# Designing a nanobody against a Toprim domain-containing protein

The target is a Toprim domain-containing protein from unclassified Candidatus Micrarchaeota.

Target sequence: MNAVERLRETGRLLRTLETRVIVVEGERDEAALRGIGINAPVIQATGSVERLVARVLRASRGRDKSVALLFDWDAEGRRKVRFFEARFRAEGESRVLDRVTPLRFKALLGVLFVEEASSKFSRITEEGMKWERRALIQSST

Starting nanobody, numbered sequentially along the chain: QLQLVESGGGLVQAGGSMRLSCAASRNTGDLVMGWHRQAPGKQRELVAKIADDFYRYADSVKGRFTISRDNTKNTVYLQMNSLKVEDTAVYYCAARDVLRFVTYWGQGTQVTVSS

Predicted structure:
């Protein structure tokens, strides 16, 4: 994937996330998402599990693929994803989970931890826009 | 640079319907399009937004308002049904470029709902 393609796919990823309810592990993760300009509801996975699931379902309004779980991609983060998936399944609400977008986030940004997103995003946009400018200059001469 | 021009506002009785349009000066497929509103003395608030095939609505308008777009006309619509006096506001079209941290705004169109 070249730098311009990566920039475009990152733009599509962020536009998709703008329409989601995003669940993160903590405050640093939310800060990283805000630092890359995400303007969507973010819920930190803290407090009682029952209250958290209720908050997420209320915000999602039961819409298919409306919830993205952005947990770190280490063993603990993957365990948390499985835990929440099981709770949504027990509530009969598995259909609200967007399981694809978090994987695209990881792959496109090249992160293991959500809090890394800000620096990785900056490198992608700097490189992609650099090549876009070169192409524009060549086409406009 | 992107210009946004709203139309369709005006005076309507409570319970009535109205459709707002927002014409963009170029293709908006790479942008998050939306409608915001600002009532007198209040902060501007999100009403609805659309990106690709997904949309989100403010709780106060769910079930009554519908955002849509026509890519062939670079136009975004807000269909407003079952209007309430509380919906009275200036409605603004917005286009957000998430990669460049830029939001473009229209000049707004007044919607007045009388009882």
């Amino acid at each position: 994937m070249n730098a311009v393609e990566r920039l475009r796919e990152t733009g599509r990823l962020l536009r998709t996330l703008e329409t989601r309810v995003i669940v993160v592990e903590g405050e640093r993760d939310e800060a990283a998402l805000r630092g890359i300009g995400i303007n969507a509801p973010v819920i930190q996975a803290t407090g009682s599990v029952e209250r958290l699931v209720a908050r997420v379902l209320r915000a999602s309004r039961g819409r298919d693929k409306s919830v993205a779980l952005l947990f770190d991609w280490d063993a603990e983060g993957r365990r948390k994803v499985r835990f929440f998936e099981a709770r949504f399944r027990a509530e009969g609400e598995s259909r609200v989970l967007d399981r694809v977008t978090p994987l695209r986030f990881k792959a496109l940004l090249g992160v293991l931890f959500v809090e890394e997103a800000s620096s990785k995003f900056s490198r992608i946009t700097e490189e992609g826009m650099k090549w876009e400018r070169r192409a524009l200059i060549q086409s406009s001469t | 640079q992107l210009q946004l021009v709203e139309s369709g506002g005006g005076l309507v009785q409570a319970g009535g319907s109205m459709r707002l349009s927002c014409a963009a000066s170029r293709n908006t497929g790479d942008l998050v399009m939306g409608w915001h509103r600002q009532a007198p003395g209040k902060q501007r608030e999100l009403v609805a937004k659309i990106a690709d095939d997904f949309y989100r609505y403010a709780d106060s308008v769910k079930g009554r308002f519908t955002i849509s777009r026509d890519n062939t006309k670079n136009t975004v619509y807000l269909q407003m049904n079952s209007l309430k006096v509380e919906d009275t506001a200036v409605y603004y079209c917005a286009a957000r470029d998430v990669l460049r941290f830029v939001t473009y705004w229209g000049q707004g169109t007044q919607v007045t709902v009388s009882s």

All structures and effects described here come from a structure prediction model, with no binding measured.

## 1. Leu99→Val

Problem: What happens when Leu99→Val shortens a hydrophobic side chain in the binder's CDR3?

Solution: Predicted binding is reduced, and the starting design remains the parent, the best design so far. Leu99 rests against the target's Leu7, Thr10, Gly11 and Phe121, a largely nonpolar helical surface. Valine may be too short to span it, although the model cannot place this candidate reliably enough to show that.

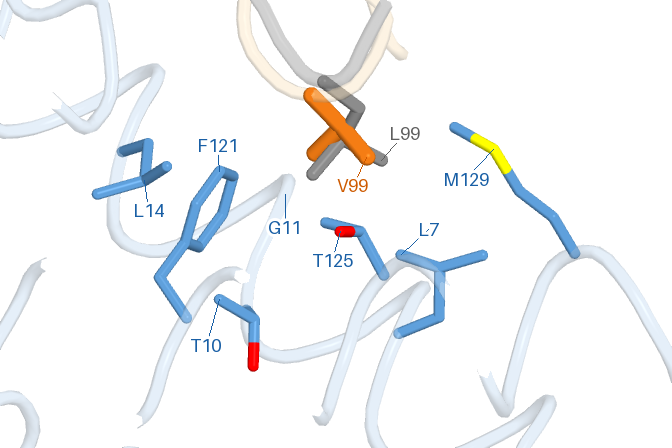
Leu99→Val, with the old side chain in gray, the new one in orange and target residues, including Leu7, Gly11 and Phe121, in blue. Here and below, any dashes link polar atoms that lie close in one sampled model; the text follows the consensus of the predictions, so the two can differ.

## 2. Tyr55→Thr

Problem: How does the binder respond to losing a CDR2 aromatic ring through Tyr55→Thr?

Solution: Predicted binding is essentially unchanged, so the parent stays. Tyrosine lies against the target's Arg63, whereas threonine only grazes it. That packing apparently contributes little.

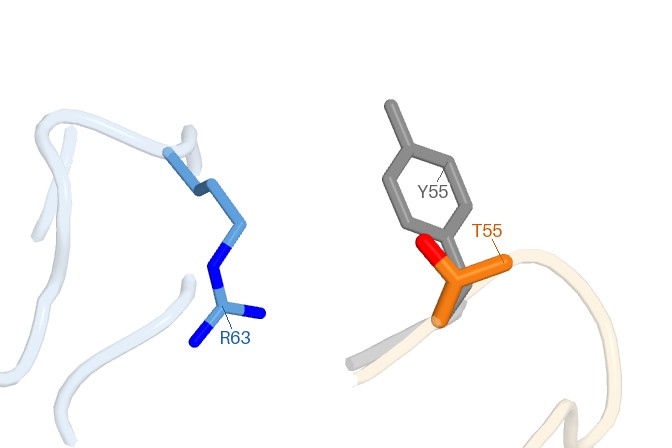
Tyr55→Thr beside the target's Arg63.

## 3. Lys49→Tyr and Leu99→Met

Problem: What follows from pairing Lys49→Tyr in CDR2 with Leu99→Met in CDR3?

Solution: The pair greatly reduces predicted binding and is not kept. In the parent, Lys49 forms a salt bridge with the target's Glu18 and hydrogen bonds to the target backbone at Glu18 and Asn39. Tyrosine cannot supply that charge, while methionine replaces the branched Leu99 with a more flexible chain. Either mutation could be responsible, and there is no dependable pose to tell them apart.

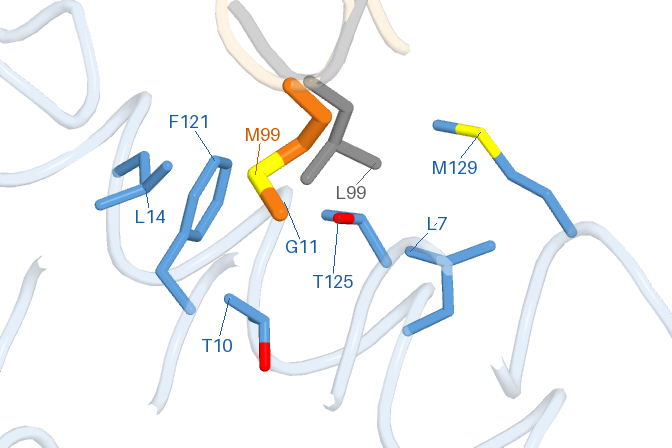
Leu99→Met laid onto the parent's pose, near the target's Leu7, Gly11 and Phe121.

## 4. Asp30→Phe and Leu99→Phe

Problem: How do two added rings, Asp30→Phe in CDR1 and Leu99→Phe in CDR3, affect the binder?

Solution: Predicted binding is sharply reduced, and the parent is retained. Asp30 hydrogen bonds to the target's Arg15 through its own backbone, which phenylalanine could in principle also do. At binder position 99, a ring might crowd the surface around the target's Gly11 and Phe121. The candidate's placement is uncertain, however, and neither mutation is tested alone.

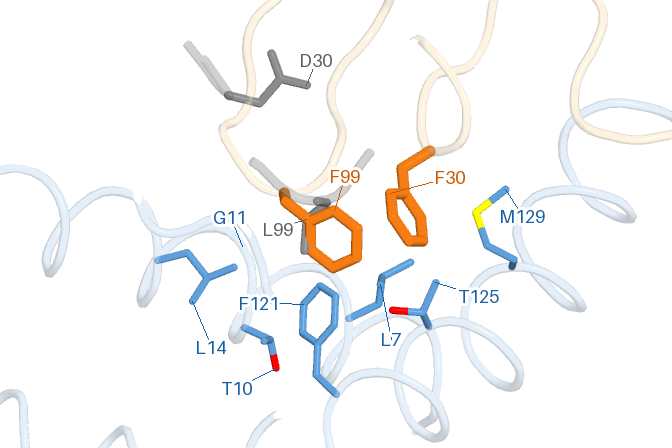
The Leu99→Phe and Asp30→Phe candidate, with target residues including Leu7, Leu14 and Phe121.

## 5. Asp30→Ser

Problem: What does removing a negative charge from CDR1 with Asp30→Ser do?

Solution: It leaves predicted binding about the same, and the parent keeps Asp30. The binder adopts a different pose, in which Ser30 lacks the backbone hydrogen bond to the target's Arg15 and only brushes its Met129 and Arg133. Because the pose shifts, the result says little about that one bond.

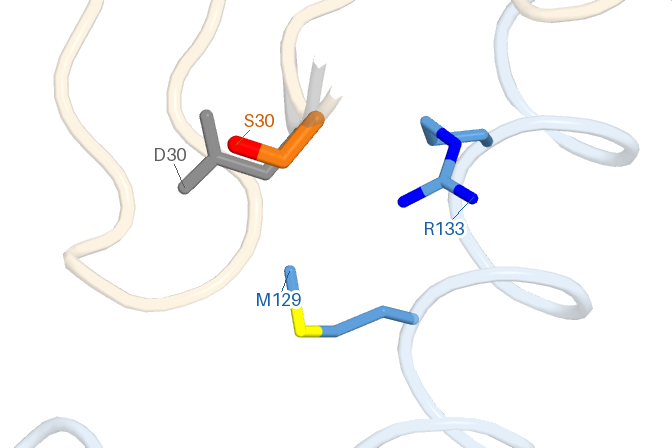
Asp30→Ser near the target's Met129 and Arg133, with the parent laid onto the new pose.

## 6. Phe54→Asn

Problem: Phe54→Asn exchanges a CDR2 ring for a small polar amide. How does this candidate fare?

Solution: Predicted binding is greatly improved, and the candidate becomes the parent. Phe54 packs against the target's Thr19 and Arg20, where a helix gives way to a loop. Asn54 keeps the Thr19 contact and forms a hydrogen bond to Arg20. This polar patch probably suits a hydrogen-bonding partner better than a nonpolar ring.

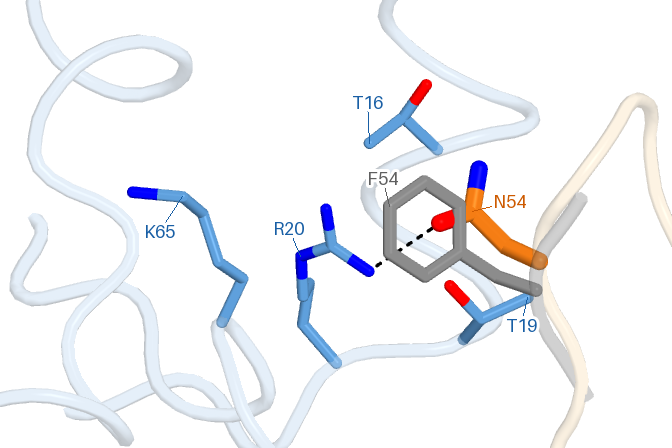
Phe54→Asn with the target's Thr16, Thr19, Arg20 and Lys65.

## 7. Arg96→Lys

Problem: Does it matter which positive side chain CDR3 carries, as tested by Arg96→Lys?

Solution: Lysine improves predicted binding and joins Asn54 in the parent. Both side chains form a salt bridge with the target's Glu18 and a hydrogen bond to the backbone of its Gly37. Nearby, the binder's Val98 loses contact with Glu18. These contacts do not explain the gain, though lysine's smaller charged group may fit more easily.

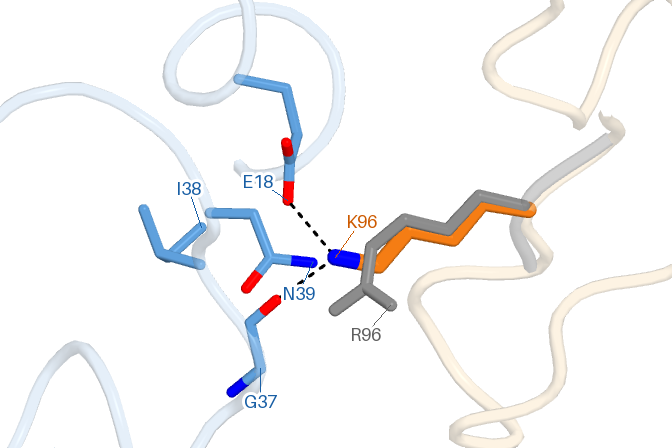
Arg96→Lys with the target's Glu18, Gly37, Ile38 and Asn39.

## 8. Asn54→Tyr

Problem: Tyrosine offers both a ring and a hydrogen-bonding group. What does Asn54→Tyr do in CDR2?

Solution: Predicted binding is much reduced, so Asn54 stays. Tyr54 lies against the target's Thr19 and Arg20, as phenylalanine does, without the hydrogen bond to Arg20. The binder's Val98 also loses its contact with the target's Arg15. A polar group seems useful here only if it is positioned to meet its partner.

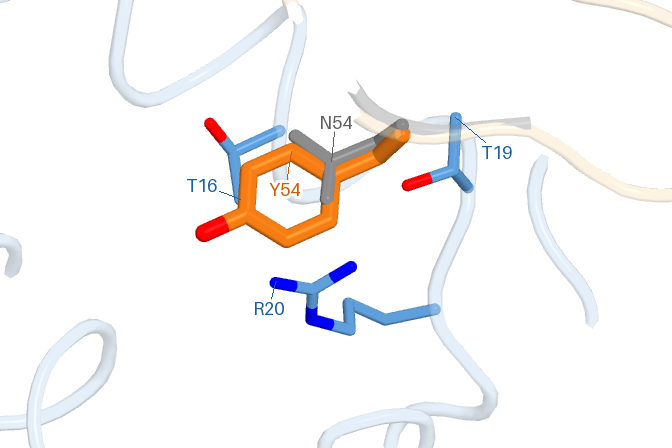
Asn54→Tyr beside the target's Thr16, Thr19 and Arg20.

## 9. Asn54→Arg

Problem: What about a long, charged side chain at the same position, Asn54→Arg?

Solution: This mutation strongly reduces predicted binding and is set aside. Arg54 packs against the target's Thr16 and Thr19 and hydrogen bonds to Thr16, but it brings a positive charge close to the target's Arg20. The contact between binder Val98 and target Arg15 is again lost. Repulsion and the missing Arg20 bond plausibly outweigh the new contacts.

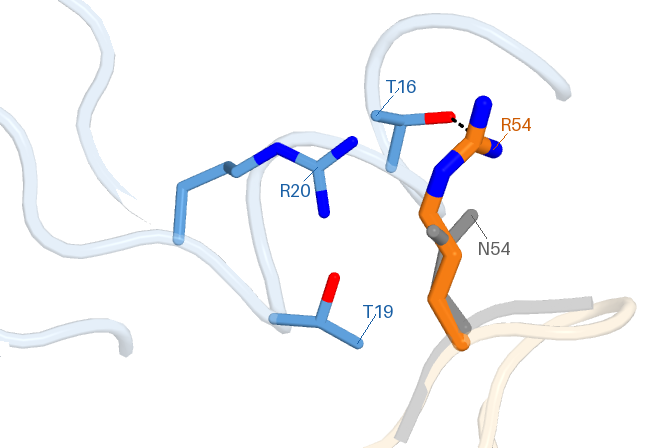
Asn54→Arg beside the target's Thr16, Thr19 and Arg20.

## 10. Tyr55→Thr

Problem: With Asn54 and Lys96 now in the binder, what is the effect of Tyr55→Thr?

Solution: Predicted binding is again about unchanged, and Tyr55 remains. In this parent, tyrosine only skims the target's Thr19 and Arg63, and threonine does the same. Although it neighbors the sensitive position 54, this side chain appears peripheral.

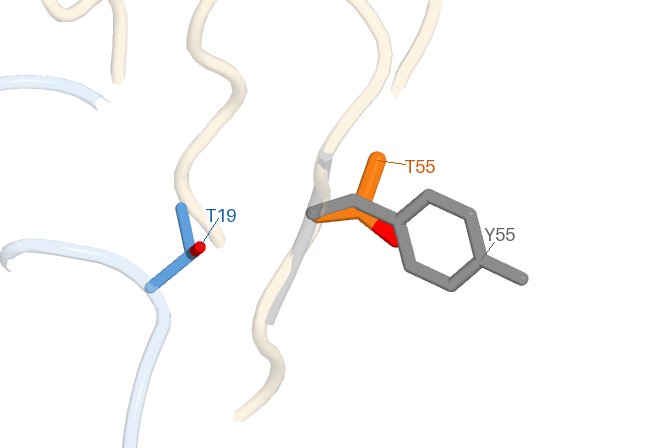
Tyr55→Thr near the target's Thr19.

## 11. Ala51→Ser

Problem: Ala51→Ser adds a hydroxyl to CDR2. How does the interface respond?

Solution: Predicted binding is greatly reduced, and the parent keeps alanine. Ala51 sits against the target's Arg15, and with serine the model finds no convincing arrangement of the complex. A hydroxyl may crowd this contact, or give up its water without gaining a hydrogen-bonding partner.

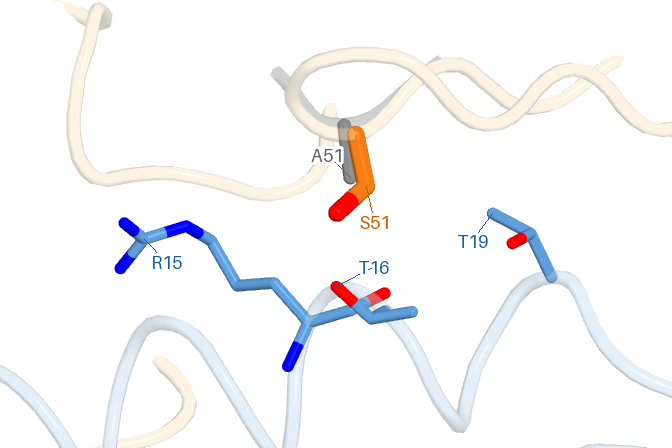
Ala51→Ser laid onto the parent's pose, with the target's Arg15, Thr16 and Thr19.

## 12. Gly29→Asn and Arg56→Phe

Problem: What comes of combining Gly29→Asn in CDR1 with Arg56→Phe in CDR2?

Solution: Together they improve predicted binding, and both pass into the parent. Binder residue 29 has only marginal contact with the target's Arg15 before and after. Residue 56 packs against the target's Thr19 and Pro41 as either arginine or phenylalanine. An aromatic ring often sits well against proline, and shedding a positive charge may help near this arginine-rich surface. Still, the contacts are alike, and neither mutation can be credited alone.

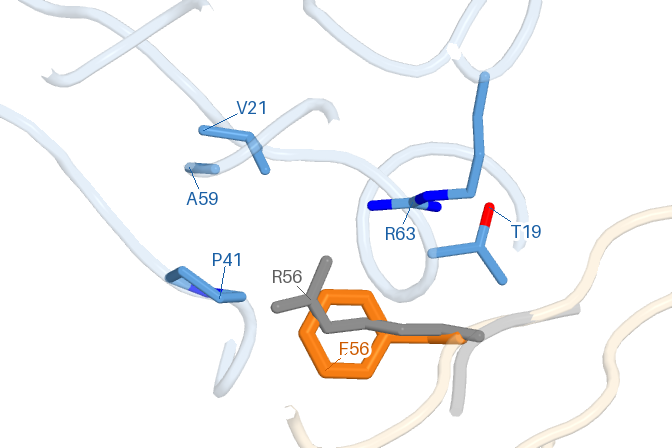
Arg56→Phe with target residues including Thr19, Pro41 and Arg63.

## 13. Tyr55→Trp and Arg100→Gly

Problem: How does a candidate with Tyr55→Trp in CDR2 and Arg100→Gly in CDR3 compare with the parent?

Solution: Its predicted binding is far lower, and neither mutation is kept. Arg100 packs against the target's Met129 and forms a salt bridge with its Glu132. Glycine removes that side chain and may loosen the loop. Tyr55 hardly reaches the target's Thr19 and Arg63, but bulkier tryptophan could cause trouble of its own. Without a trustworthy pose, the cause stays open.

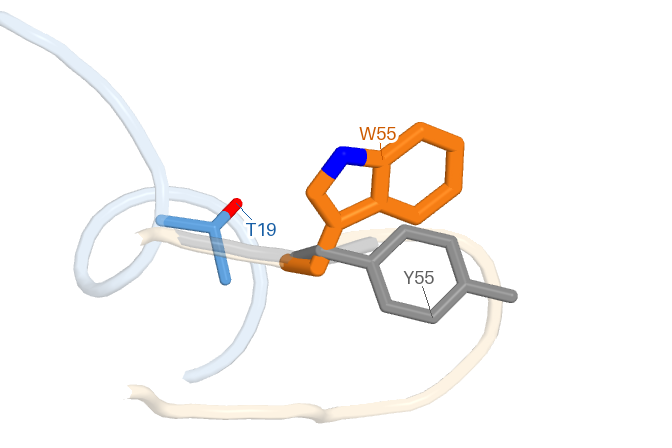
Tyr55→Trp laid onto the parent's pose, near the target's Thr19.

## 14. Leu99→Thr and Phe101→Tyr

Problem: What happens when CDR3 gains two hydroxyls through Leu99→Thr and Phe101→Tyr?

Solution: Predicted binding is reduced, leaving the parent in place. Leu99 contacts the target's Leu7, Gly11 and Phe121, whereas Thr99 reaches only Leu7. Tyr101 preserves the contacts of Phe101 with the target's Ile36 and Phe121 but loses Gly35. Thinner packing and added polarity on a nonpolar surface are likely causes, though each mutation's share is unknown.

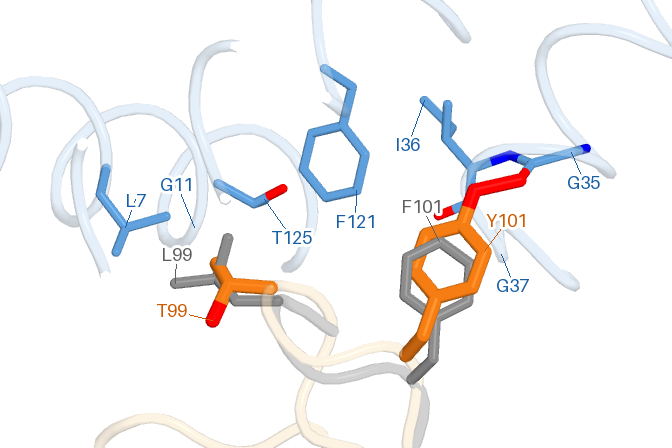
Leu99→Thr and Phe101→Tyr with target residues including Leu7, Gly11, Gly35, Ile36 and Phe121.

## 15. Val32→Thr and Asn54→Pro

Problem: What is the effect of Val32→Thr in CDR1 together with Asn54→Pro in CDR2?

Solution: The combination reduces predicted binding by a wide margin and is dropped. Val32 packs against the target's Arg15 and Glu18, and threonine is similar in shape but more polar. Proline cannot reproduce the hydrogen bond from Asn54 to the target's Arg20, and it constrains the backbone. Both may contribute, but the modelled complex is too uncertain to show new contacts.

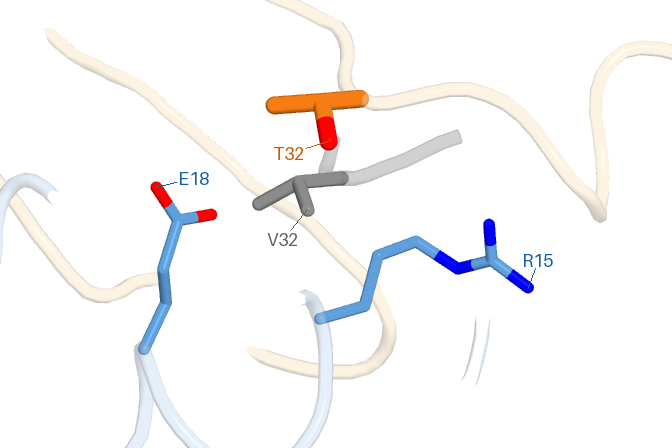
Val32→Thr beside the target's Arg15 and Glu18.

## What the target wants from a binder

The best design overall is candidate 12, which carries Gly29→Asn, Phe54→Asn, Arg56→Phe and Arg96→Lys. Its predicted binding is greatly improved over the start, and its interface is modelled with confidence.

Final sequence: QLQLVESGGGLVQAGGSMRLSCAASRNTNDLVMGWHRQAPGKQRELVAKIADDNYFYADSVKGRFTISRDNTKNTVYLQMNSLKVEDTAVYYCAAKDVLRFVTYWGQGTQVTVSS

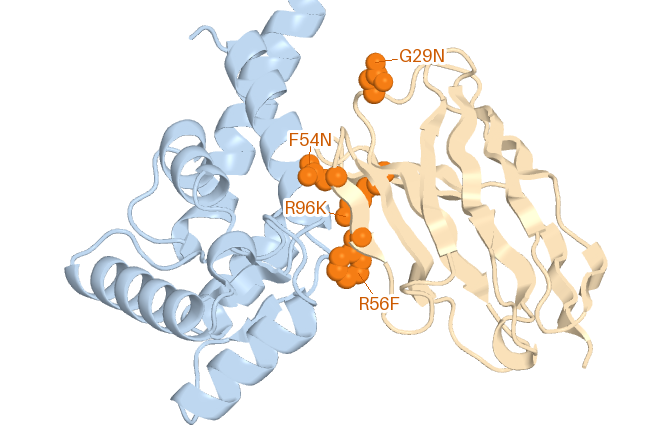
The whole final complex, with the target in pale blue, the binder in pale orange and side chains that differ from the start as orange spheres.

In CDR2, the predictions favor asparagine at position 54, where it hydrogen bonds to the target's Arg20, over an aromatic ring or arginine. They also prefer alanine to serine at position 51, against the target's Arg15. Phe56, which meets the target's Thr19 and Pro41, is favored in combination with Asn29.

In CDR3, they favor nonpolar side chains around the target's Phe121, with Leu99 also reaching the target's Leu7 and Gly11, and Phe101 its Gly35 and Ile36. Every candidate that replaces Leu99 has reduced predicted binding, although only valine is tested alone. The binder's Val32 and Val98 add packing along the helix that carries the target's Arg15.

Complementary charges complete the modelled interface. The binder's Lys49 and Lys96 pair with the target's Glu18, with lysine preferred to arginine at 96. Binder Asp52, Asp59 and Arg100 pair with target Arg15, Arg61 and Glu132, respectively, though no candidate isolates the value of these salt bridges.

Serine at binder position 30 and threonine at 55 make little difference. The predictions argue against shortening Leu99, adding polarity at the nonpolar contacts, and giving up the hydrogen bond to the target's Arg20 or placing a positive charge beside it.